Interviewer: How does a nanobody grip a site that combines a partly polar helix, greasy side chains and a strand with backbone hydrogen bonds to offer? The target is an SDR family NAD(P)-dependent oxidoreductase from Bacillus.

Target sequence: MMNFQHKTVIITGAANGIGEAIACGYAKEGARVVLADIDEEKGKRLEEQLRKESYEVYFIKTDVKQEKDIQRLMSFAAEHCKTIDIFIWQ

Starting nanobody: QLQLVESGGGLVQAGGSLRLSCTASGSYFIMGWFRQGPGKEREFVASILGSSGSTYYADSVKGRFTISRDNAKNTLYLQMNSLKSEDTAVYYCAALGDRYGPIQRFHWGKGTRVTVSS

Folding the sequences together gives this model.
């Protein structure tokens, strides 16, 4: 049984080893995962790696110090994943 | 615990208007409206930031819907004009509370039904 089936988890600061572990853990439990980080290169690389394992993952470049970026992140998550359930500040 | 109570739904003819309300029990970082039409997943409608009041809208509602707030009542509004049958849905108020830890749940109201008839 997948504990997060049909749930969407947003992870800020996701483009690092800890963020990768959190993203993978939720994805294995059936979550849709949105990766948010200012580091676009690392973020897109993580997105690609997780998609190769057939996880539903999306990356958006996000500077969490910019409130407009948080609003854009919310809109992005809803448009791609249809809901928002958990927000992780990394 | 942030709690959200929606109201204002009802039956309206196409081309008409409705105003939805959502009262929050506490402070929030961001609030917004989502909707779920028959047989569909929830979709984003509009959002407003707690601090700046900046707004964002889904393309499908731009120019027809206006999100606003009354800080004295801690109440979020969605003014819906030029309603179409495609706007028929249960409308949910949603929020992320002010940051208090590394993991937060996104909060949802119970929803208010809007039916747009031809």
């Amino acid at each position: 049984m997948m504990n997060f089936q049909h749930k969407t988890v947003i992870i800020t600061g996701a483009a690092n080893g800890i963020g990768e572990a959190i993203a993978c853990g939720y994805a294995k439990e059936g979550a849709r995962v949105v990766l948010a980080d200012i580091d676009e290169e690392k973020g897109k690389r993580l997105e690609e790696q997780l998609r190769k394992e057939s996880y539903e993952v999306y990356f958006i470049k996000t500077d969490v110090k910019q409130e407009k970026d948080i609003q854009r992140l919310m809109s992005f998550a809803a448009e791609h994943c249809k809901t928002i359930d958990i927000f992780i500040w990394q | 615990q942030l709690q959200l109570v929606e109201s204002g739904g009802g039956l309206v003819q196409a081309g008409g208007s409705l105003r939805l309300s959502c009262t929050a029990s506490g402070s929030y970082f961001i609030m917004g409206w989502f909707r779920q039409g028959p047989g569909k997943e929830r979709e984003f409608v509009a959002s407003i930031l707690g601090s700046s009041g900046s707004t964002y809208y889904a393309d499908s509602v731009k120019g027809r819907f206006t999100i606003s707030r009354d800080n004295a009542k801690n109440t979020l509004y969605l003014q819906m004009n030029s309603l179409k049958s495609e706007d028929t849905a249960v409308y949910y108020c949603a929020a992320l509370g002010d940051r208090y830890g590394p993991i937060q749940r996104f909060h949802w109201g119970k929803g208010t039904r809007v039916t747009v008839s031809s």

Designer: The binder's second loop, CDR2, and nearby framework meet the target's helix around Glu67 and Gln71. Its third loop, CDR3, pairs backbone to backbone with target Asp85, Phe87 and Trp89. All structures and binding effects here are computed, not measured. Numbering is sequential along each chain, not by an antibody scheme.

Interviewer: What do R99P and Q104L do in CDR3?

Designer: The variant ranks worse. In the parent, the best design so far, both residues contact target Trp89. Proline may distort the loop, but the variant cannot be placed reliably, so the cause is uncertain.

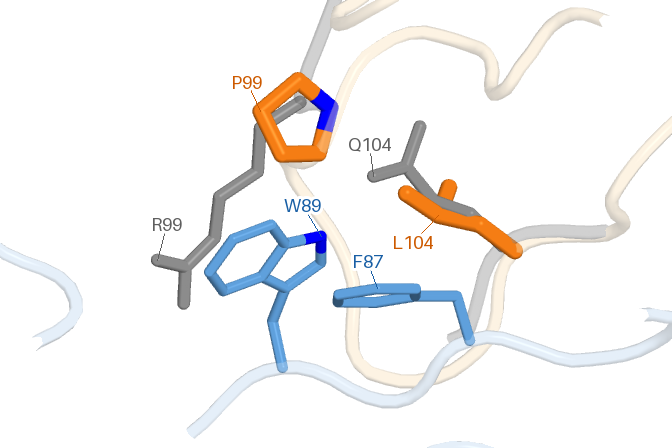
Q104L and R99P near target Phe87 and Trp89, with old side chains gray, new ones orange and target residues blue. These views use one predicted model apiece and draw its polar contacts as dashes; the discussion ignores those that don't recur across predictions.

Interviewer: And I103R with F106L, in the same loop?

Designer: They are predicted to weaken binding greatly. The parent's Ile103 rests on target Ile88, and its Phe106 on Met74, Ile84 and Asp85. A charge and a smaller side chain plausibly suit this largely nonpolar surface poorly, though no dependable pose emerges.

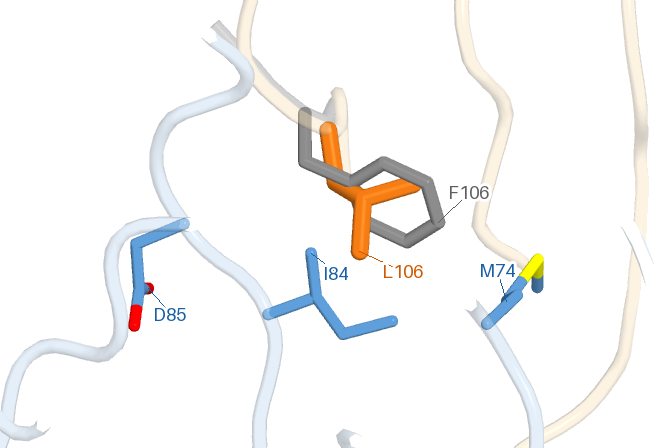
F106L, overlaid on the parent's pose, with target Met74, Ile84 and Asp85.

Interviewer: What about F106Y with I48K, at the start of CDR2?

Designer: That ranks far worse, again without a trustworthy pose. Binder Ile48 only grazes target Gln71, so lysine might disturb the nanobody itself, while tyrosine's hydroxyl may be awkward to bury near target Met74.

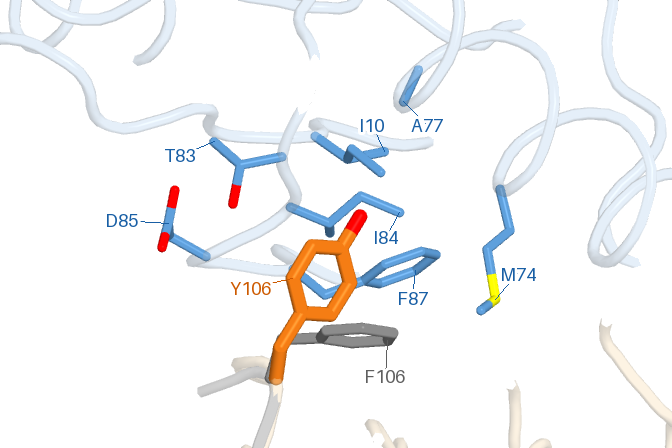
F106Y, overlaid on the parent's pose, with target Met74, Ile84, Asp85 and their neighbors.

Interviewer: How do F29Y in CDR1 and L49F in CDR2 fare?

Designer: This design is predicted to bind far more tightly and becomes the parent. Binder Phe49 keeps leucine's contacts with target Glu67 and Gln71 and also reaches Ile70, while the ring at binder position 29 moves from Ile70 to target Trp89. A hydrogen bond to Glu67 passes from binder Ser51 to Ser54. The rings may cover the site better together, but neither mutation is tested alone.

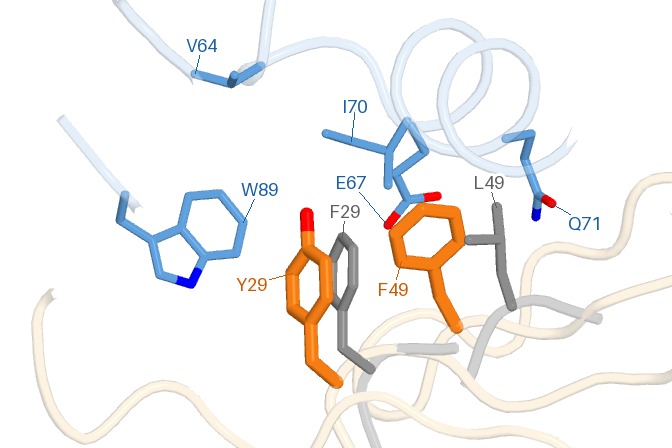
L49F and F29Y with target Glu67, Ile70, Gln71 and Trp89.

Interviewer: Suppose the reversal Y29F comes with Q104L.

Designer: Predicted binding is much weaker. Binder Phe29 still lies against target Trp89. Leu104 trades glutamine's hydrogen bond to Trp89 for packing on target Phe87, and binder Phe106 leaves target Met74. Either the missing hydroxyl or the leucine could be responsible.

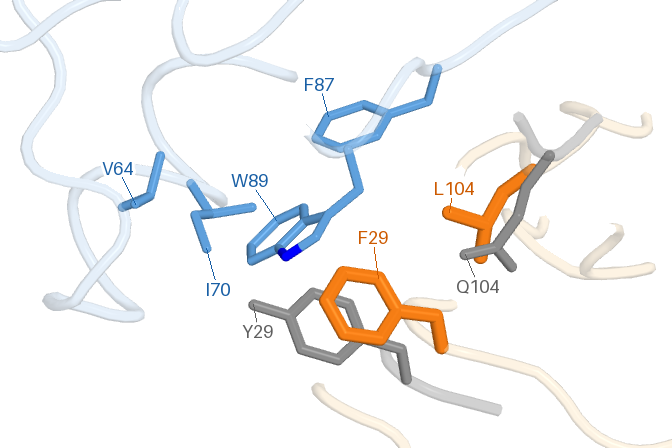
Q104L and Y29F with target Ile70, Phe87 and Trp89.

Interviewer: What happens with L96V and P102G in CDR3?

Designer: The pair ranks far worse. Valine still touches target Phe87, and glycine keeps the backbone bond to target Trp89, although binder Gln104 loses its bond to that residue. Replacing rigid proline with flexible glycine may make the loop costlier to order.

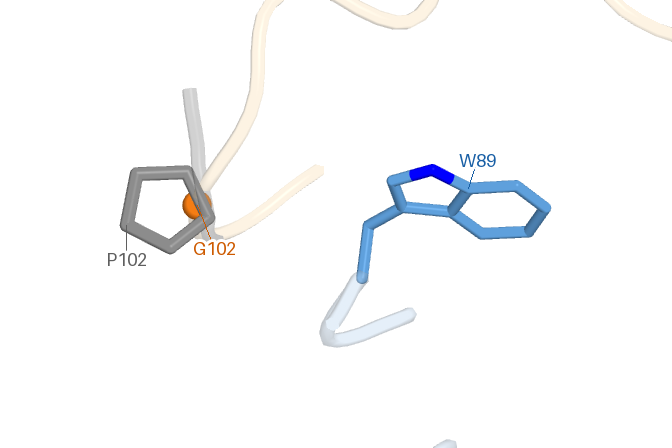
P102G beside target Trp89.

Interviewer: And R99Y together with F106Y?

Designer: They are predicted to bind much more weakly. There is no reliable pose to show what becomes of the parent's contacts with target Trp89 and the Met74 patch. Tyr106 has now lost with different partners, which casts suspicion on its hydroxyl.

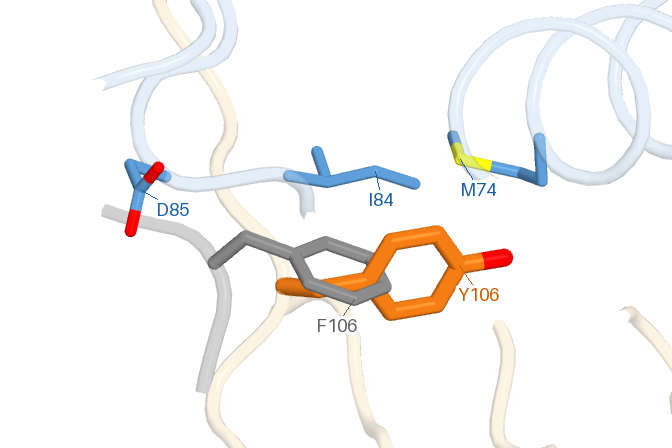
F106Y, overlaid on the parent's pose, with target Met74, Ile84 and Asp85.

Interviewer: This round combines Q104L and F106L. What follows?

Designer: It ranks far worse. Binder Leu104 again lies on target Phe87 without bonding to Trp89. Leu106 retains target Ile84 but loses Met74 and Asp85, including the backbone bond, and packing by binder Phe49, Arg99 and Ile103 also recedes. Leucine probably cannot fill the space of the flat ring.

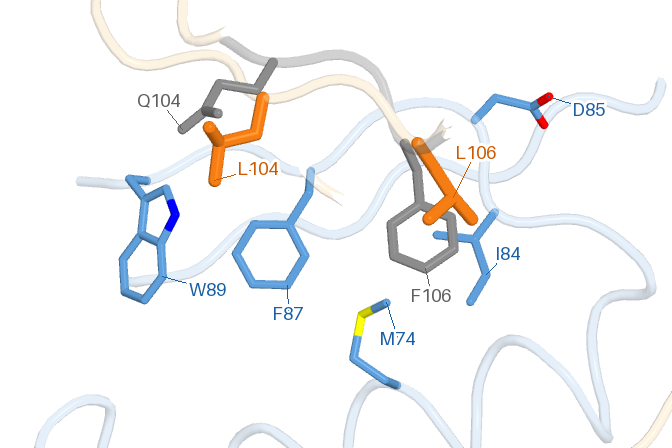
F106L and Q104L with target Met74, Ile84, Asp85, Phe87 and Trp89.

Interviewer: What if Q104L is paired with S52R in CDR2?

Designer: That is predicted to weaken binding sharply. Binder Ser52 hydrogen-bonds to target Glu67, whereas arginine finds no lasting partner despite its opposite charge. Leu104 packs against target Phe87 and Trp89, while binder Arg99 leaves Trp89. A short, well-placed donor may matter more than charge here, though leucine could share the blame.

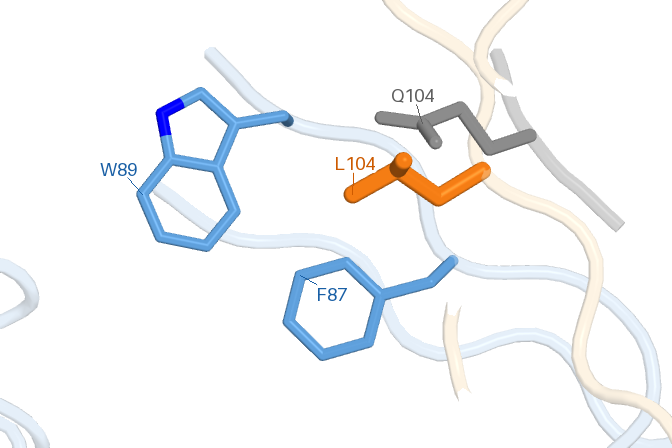
Q104L with target Phe87 and Trp89.

Interviewer: How about F49R and Y56Q, facing the helix?

Designer: The variant ranks far worse. Binder Arg49 forms a salt bridge with target Glu67 but gives up Ile70 and Gln71. Gln56 stays against Gln71 and adds a hydrogen bond. Polar groups must shed water to pair, so the new bonds may not repay the loss of the rings.

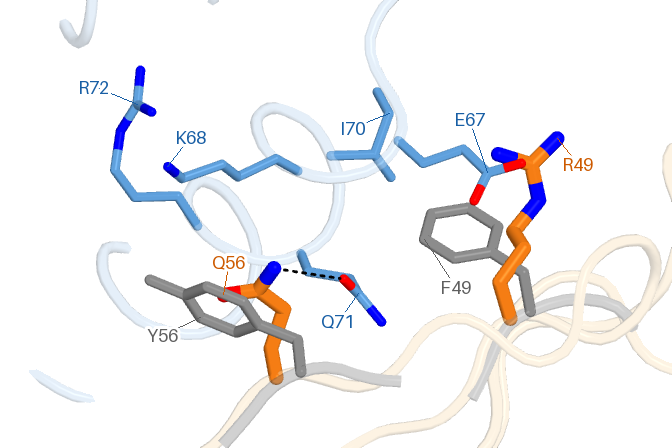
F49R and Y56Q with target Glu67, Ile70 and Gln71.

Interviewer: And F49L with Y56N, at the same positions?

Designer: They are predicted to bind worse. Leucine loses target Ile70, which binder Tyr29 picks up, and binder Ser54 loses its bond to target Glu67. Asn56 still meets target Gln71. The smaller side chains may cover the helix less well.

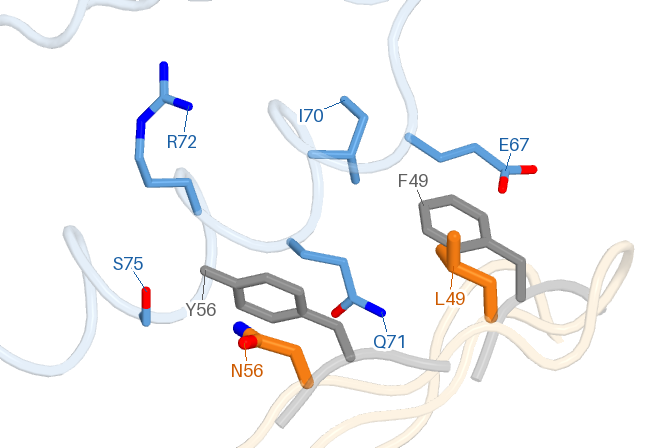
F49L and Y56N with target Glu67, Ile70 and Gln71.

Interviewer: What comes of F49G and S54D in CDR2?

Designer: The ranking is about the same, so the parent stays. Glycine hardly reaches the helix, and binder position 54 swaps its bond to target Glu67 for a backbone hydrogen bond with Gln71. Binder Tyr29, Ile30 and Ser47 gain helix contacts while CDR3 loses some strand contacts. Resettling may offset the missing ring, so Phe49 is not indispensable.

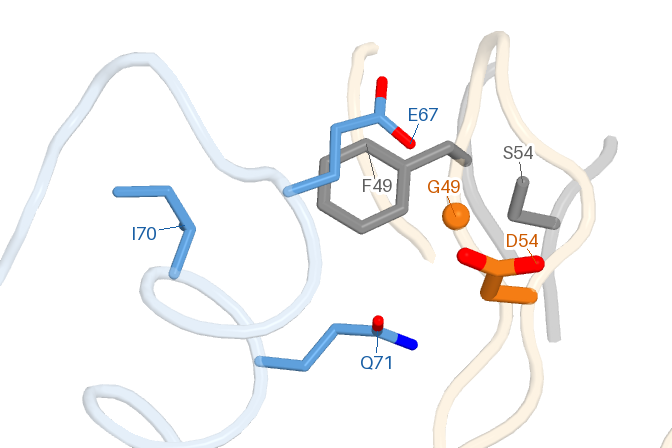
F49G and S54D with target Glu67, Ile70 and Gln71.

Interviewer: Back in CDR3, what about Y100S and Q104V?

Designer: They are predicted to strengthen binding, and both carry forward into the new parent. Neither residue at binder position 100 holds a steady target contact. Val104 keeps the backbone bond to target Phe87 but lacks glutamine's bond to Trp89, so losing that bond is unlikely to explain the leucine results by itself. Binder Phe44 and Tyr56 gain helix contacts, while Glu41 and Ile103 lose packing. Beta-branched valine favors a strand shape and may steady the pairing, but its effect cannot be separated from serine's.

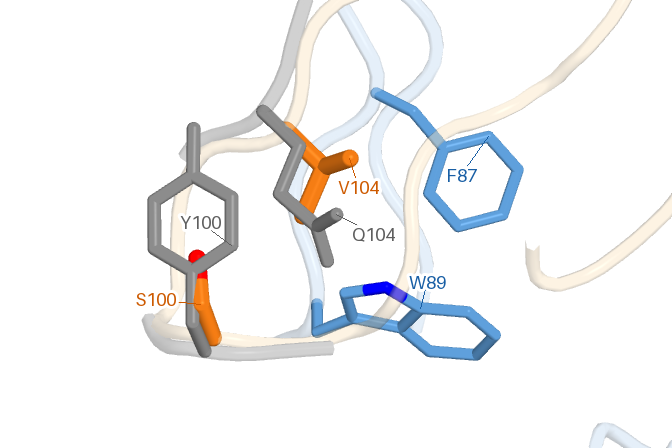
Q104V and Y100S with target Phe87 and Trp89.

Interviewer: How does that parent take L96I and P102L?

Designer: The result ranks far worse. Isoleucine keeps target Phe87, and leucine keeps the backbone bond to target Trp89 while adding packing on Ile88. However, binder Phe44 and Tyr56 lose their recent helix gains. Extra packing on the strand may compromise the fit elsewhere.

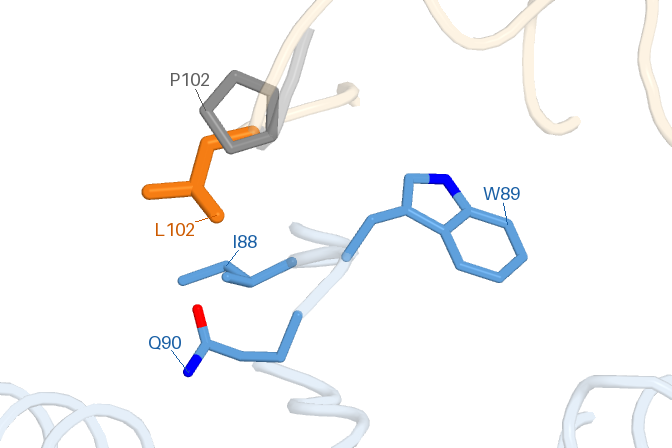
P102L with target Ile88, Trp89 and Gln90.

Interviewer: And Y56F with I103V?

Designer: Predicted binding is essentially unchanged, and the parent is kept. Binder Phe56 covers target Glu67, Lys68 and Gln71 as tyrosine does, suggesting that the ring matters more than the hydroxyl. Either side chain at binder position 103 only brushes the strand.

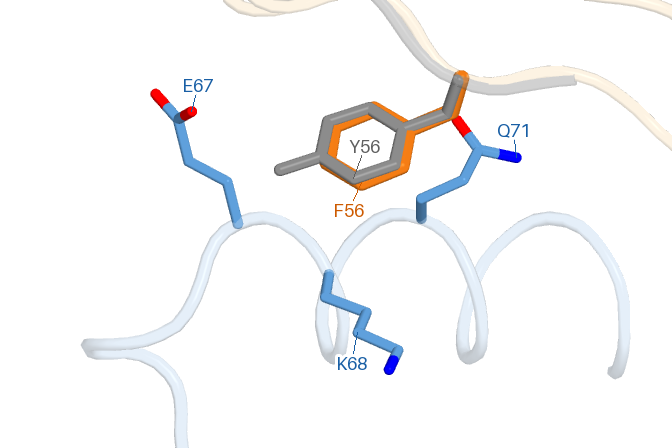
Y56F with target Glu67, Lys68 and Gln71.

Interviewer: What does F49R do alongside P102M?

Designer: The design is predicted to bind more weakly. Arginine again gains the salt bridge to target Glu67 and loses Ile70. Methionine preserves the backbone bond to target Trp89 and reaches Ile88. These gains apparently fall short of replacing the ring's packing or proline's stiffness.

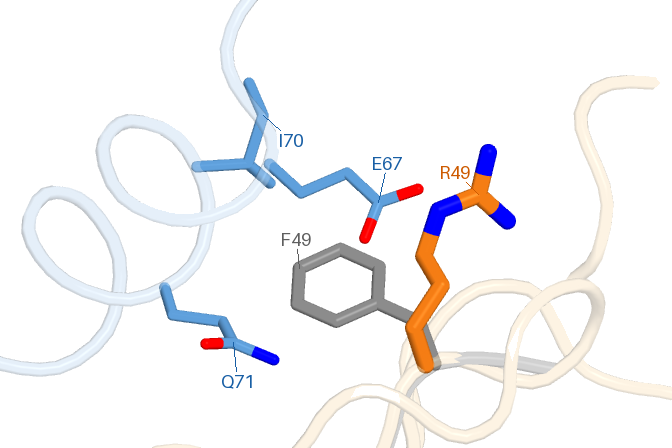
F49R with target Glu67, Ile70 and Gln71.

Interviewer: And a round with R99Y and I103V?

Designer: It ranks far worse. Tyrosine lies on target Trp89 as arginine does, valine now meets target Ile88, and packing grows elsewhere, so the contacts don't explain the drop. The earlier tolerance of I103V points toward R99Y without proving it.

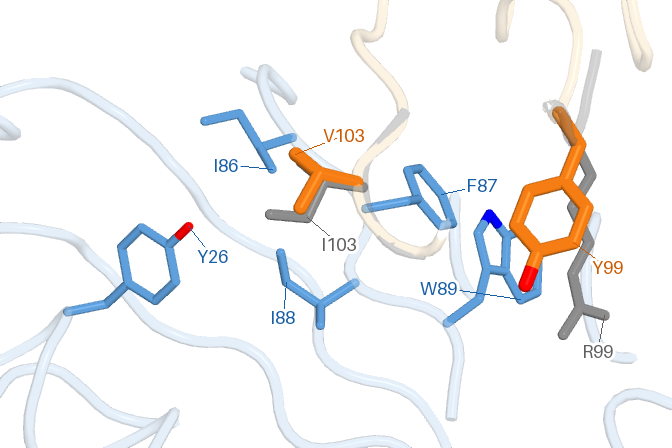
I103V and R99Y with target Tyr26, Ile86, Phe87, Ile88 and Trp89.

Interviewer: Which design comes out best overall?

Designer: The one carrying F29Y, L49F, Y100S and Q104V. It ranks far better than the start, and its interface is modelled with confidence.

Final nanobody: QLQLVESGGGLVQAGGSLRLSCTASGSYYIMGWFRQGPGKEREFVASIFGSSGSTYYADSVKGRFTISRDNAKNTLYLQMNSLKSEDTAVYYCAALGDRSGPIVRFHWGKGTRVTVSS

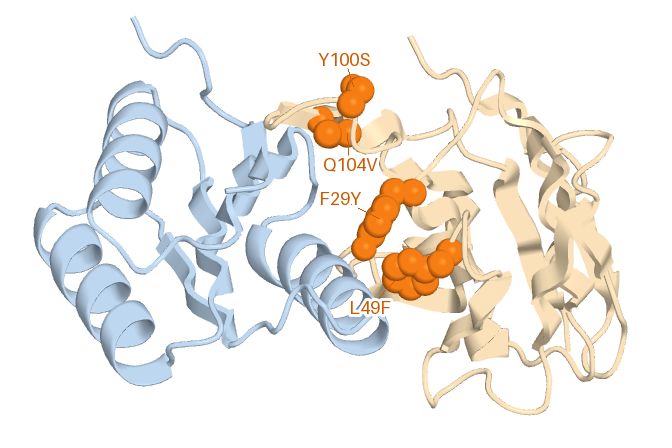
The final complex, with the target pale blue, the binder pale orange and side chains that differ from the start as orange spheres.

Interviewer: So what does this target want from a binder?

Designer: Along the strand and the loop before it, the predictions favor backbone pairing from binder Pro102, Val104 and Phe106 to target Trp89, Phe87 and Asp85, respectively. The preferred side chains appear to be rigid at 102, compact and beta-branched at 104, and a plain aromatic ring at 106. Around them, binder Tyr29 and Arg99 lie against target Trp89, Leu96 against Phe87, and Trp108 against Thr83 and Ile84.

On the helix, they favor rings at binder positions 49 and 56, with the small donors Ser52 and Ser54 bonding to target Glu67. The hydroxyl at 56 seems optional, and glycine at 49 is tolerated alongside Asp54.

They disfavor designs that replace binder Arg99, Pro102 or Phe106, or that carry leucine at 104, arginine at 49 or 52, or an amide at 56. Because the mutations come in pairs, each of these preferences is an inference. An added salt bridge or extra packing does not by itself assure tighter predicted binding.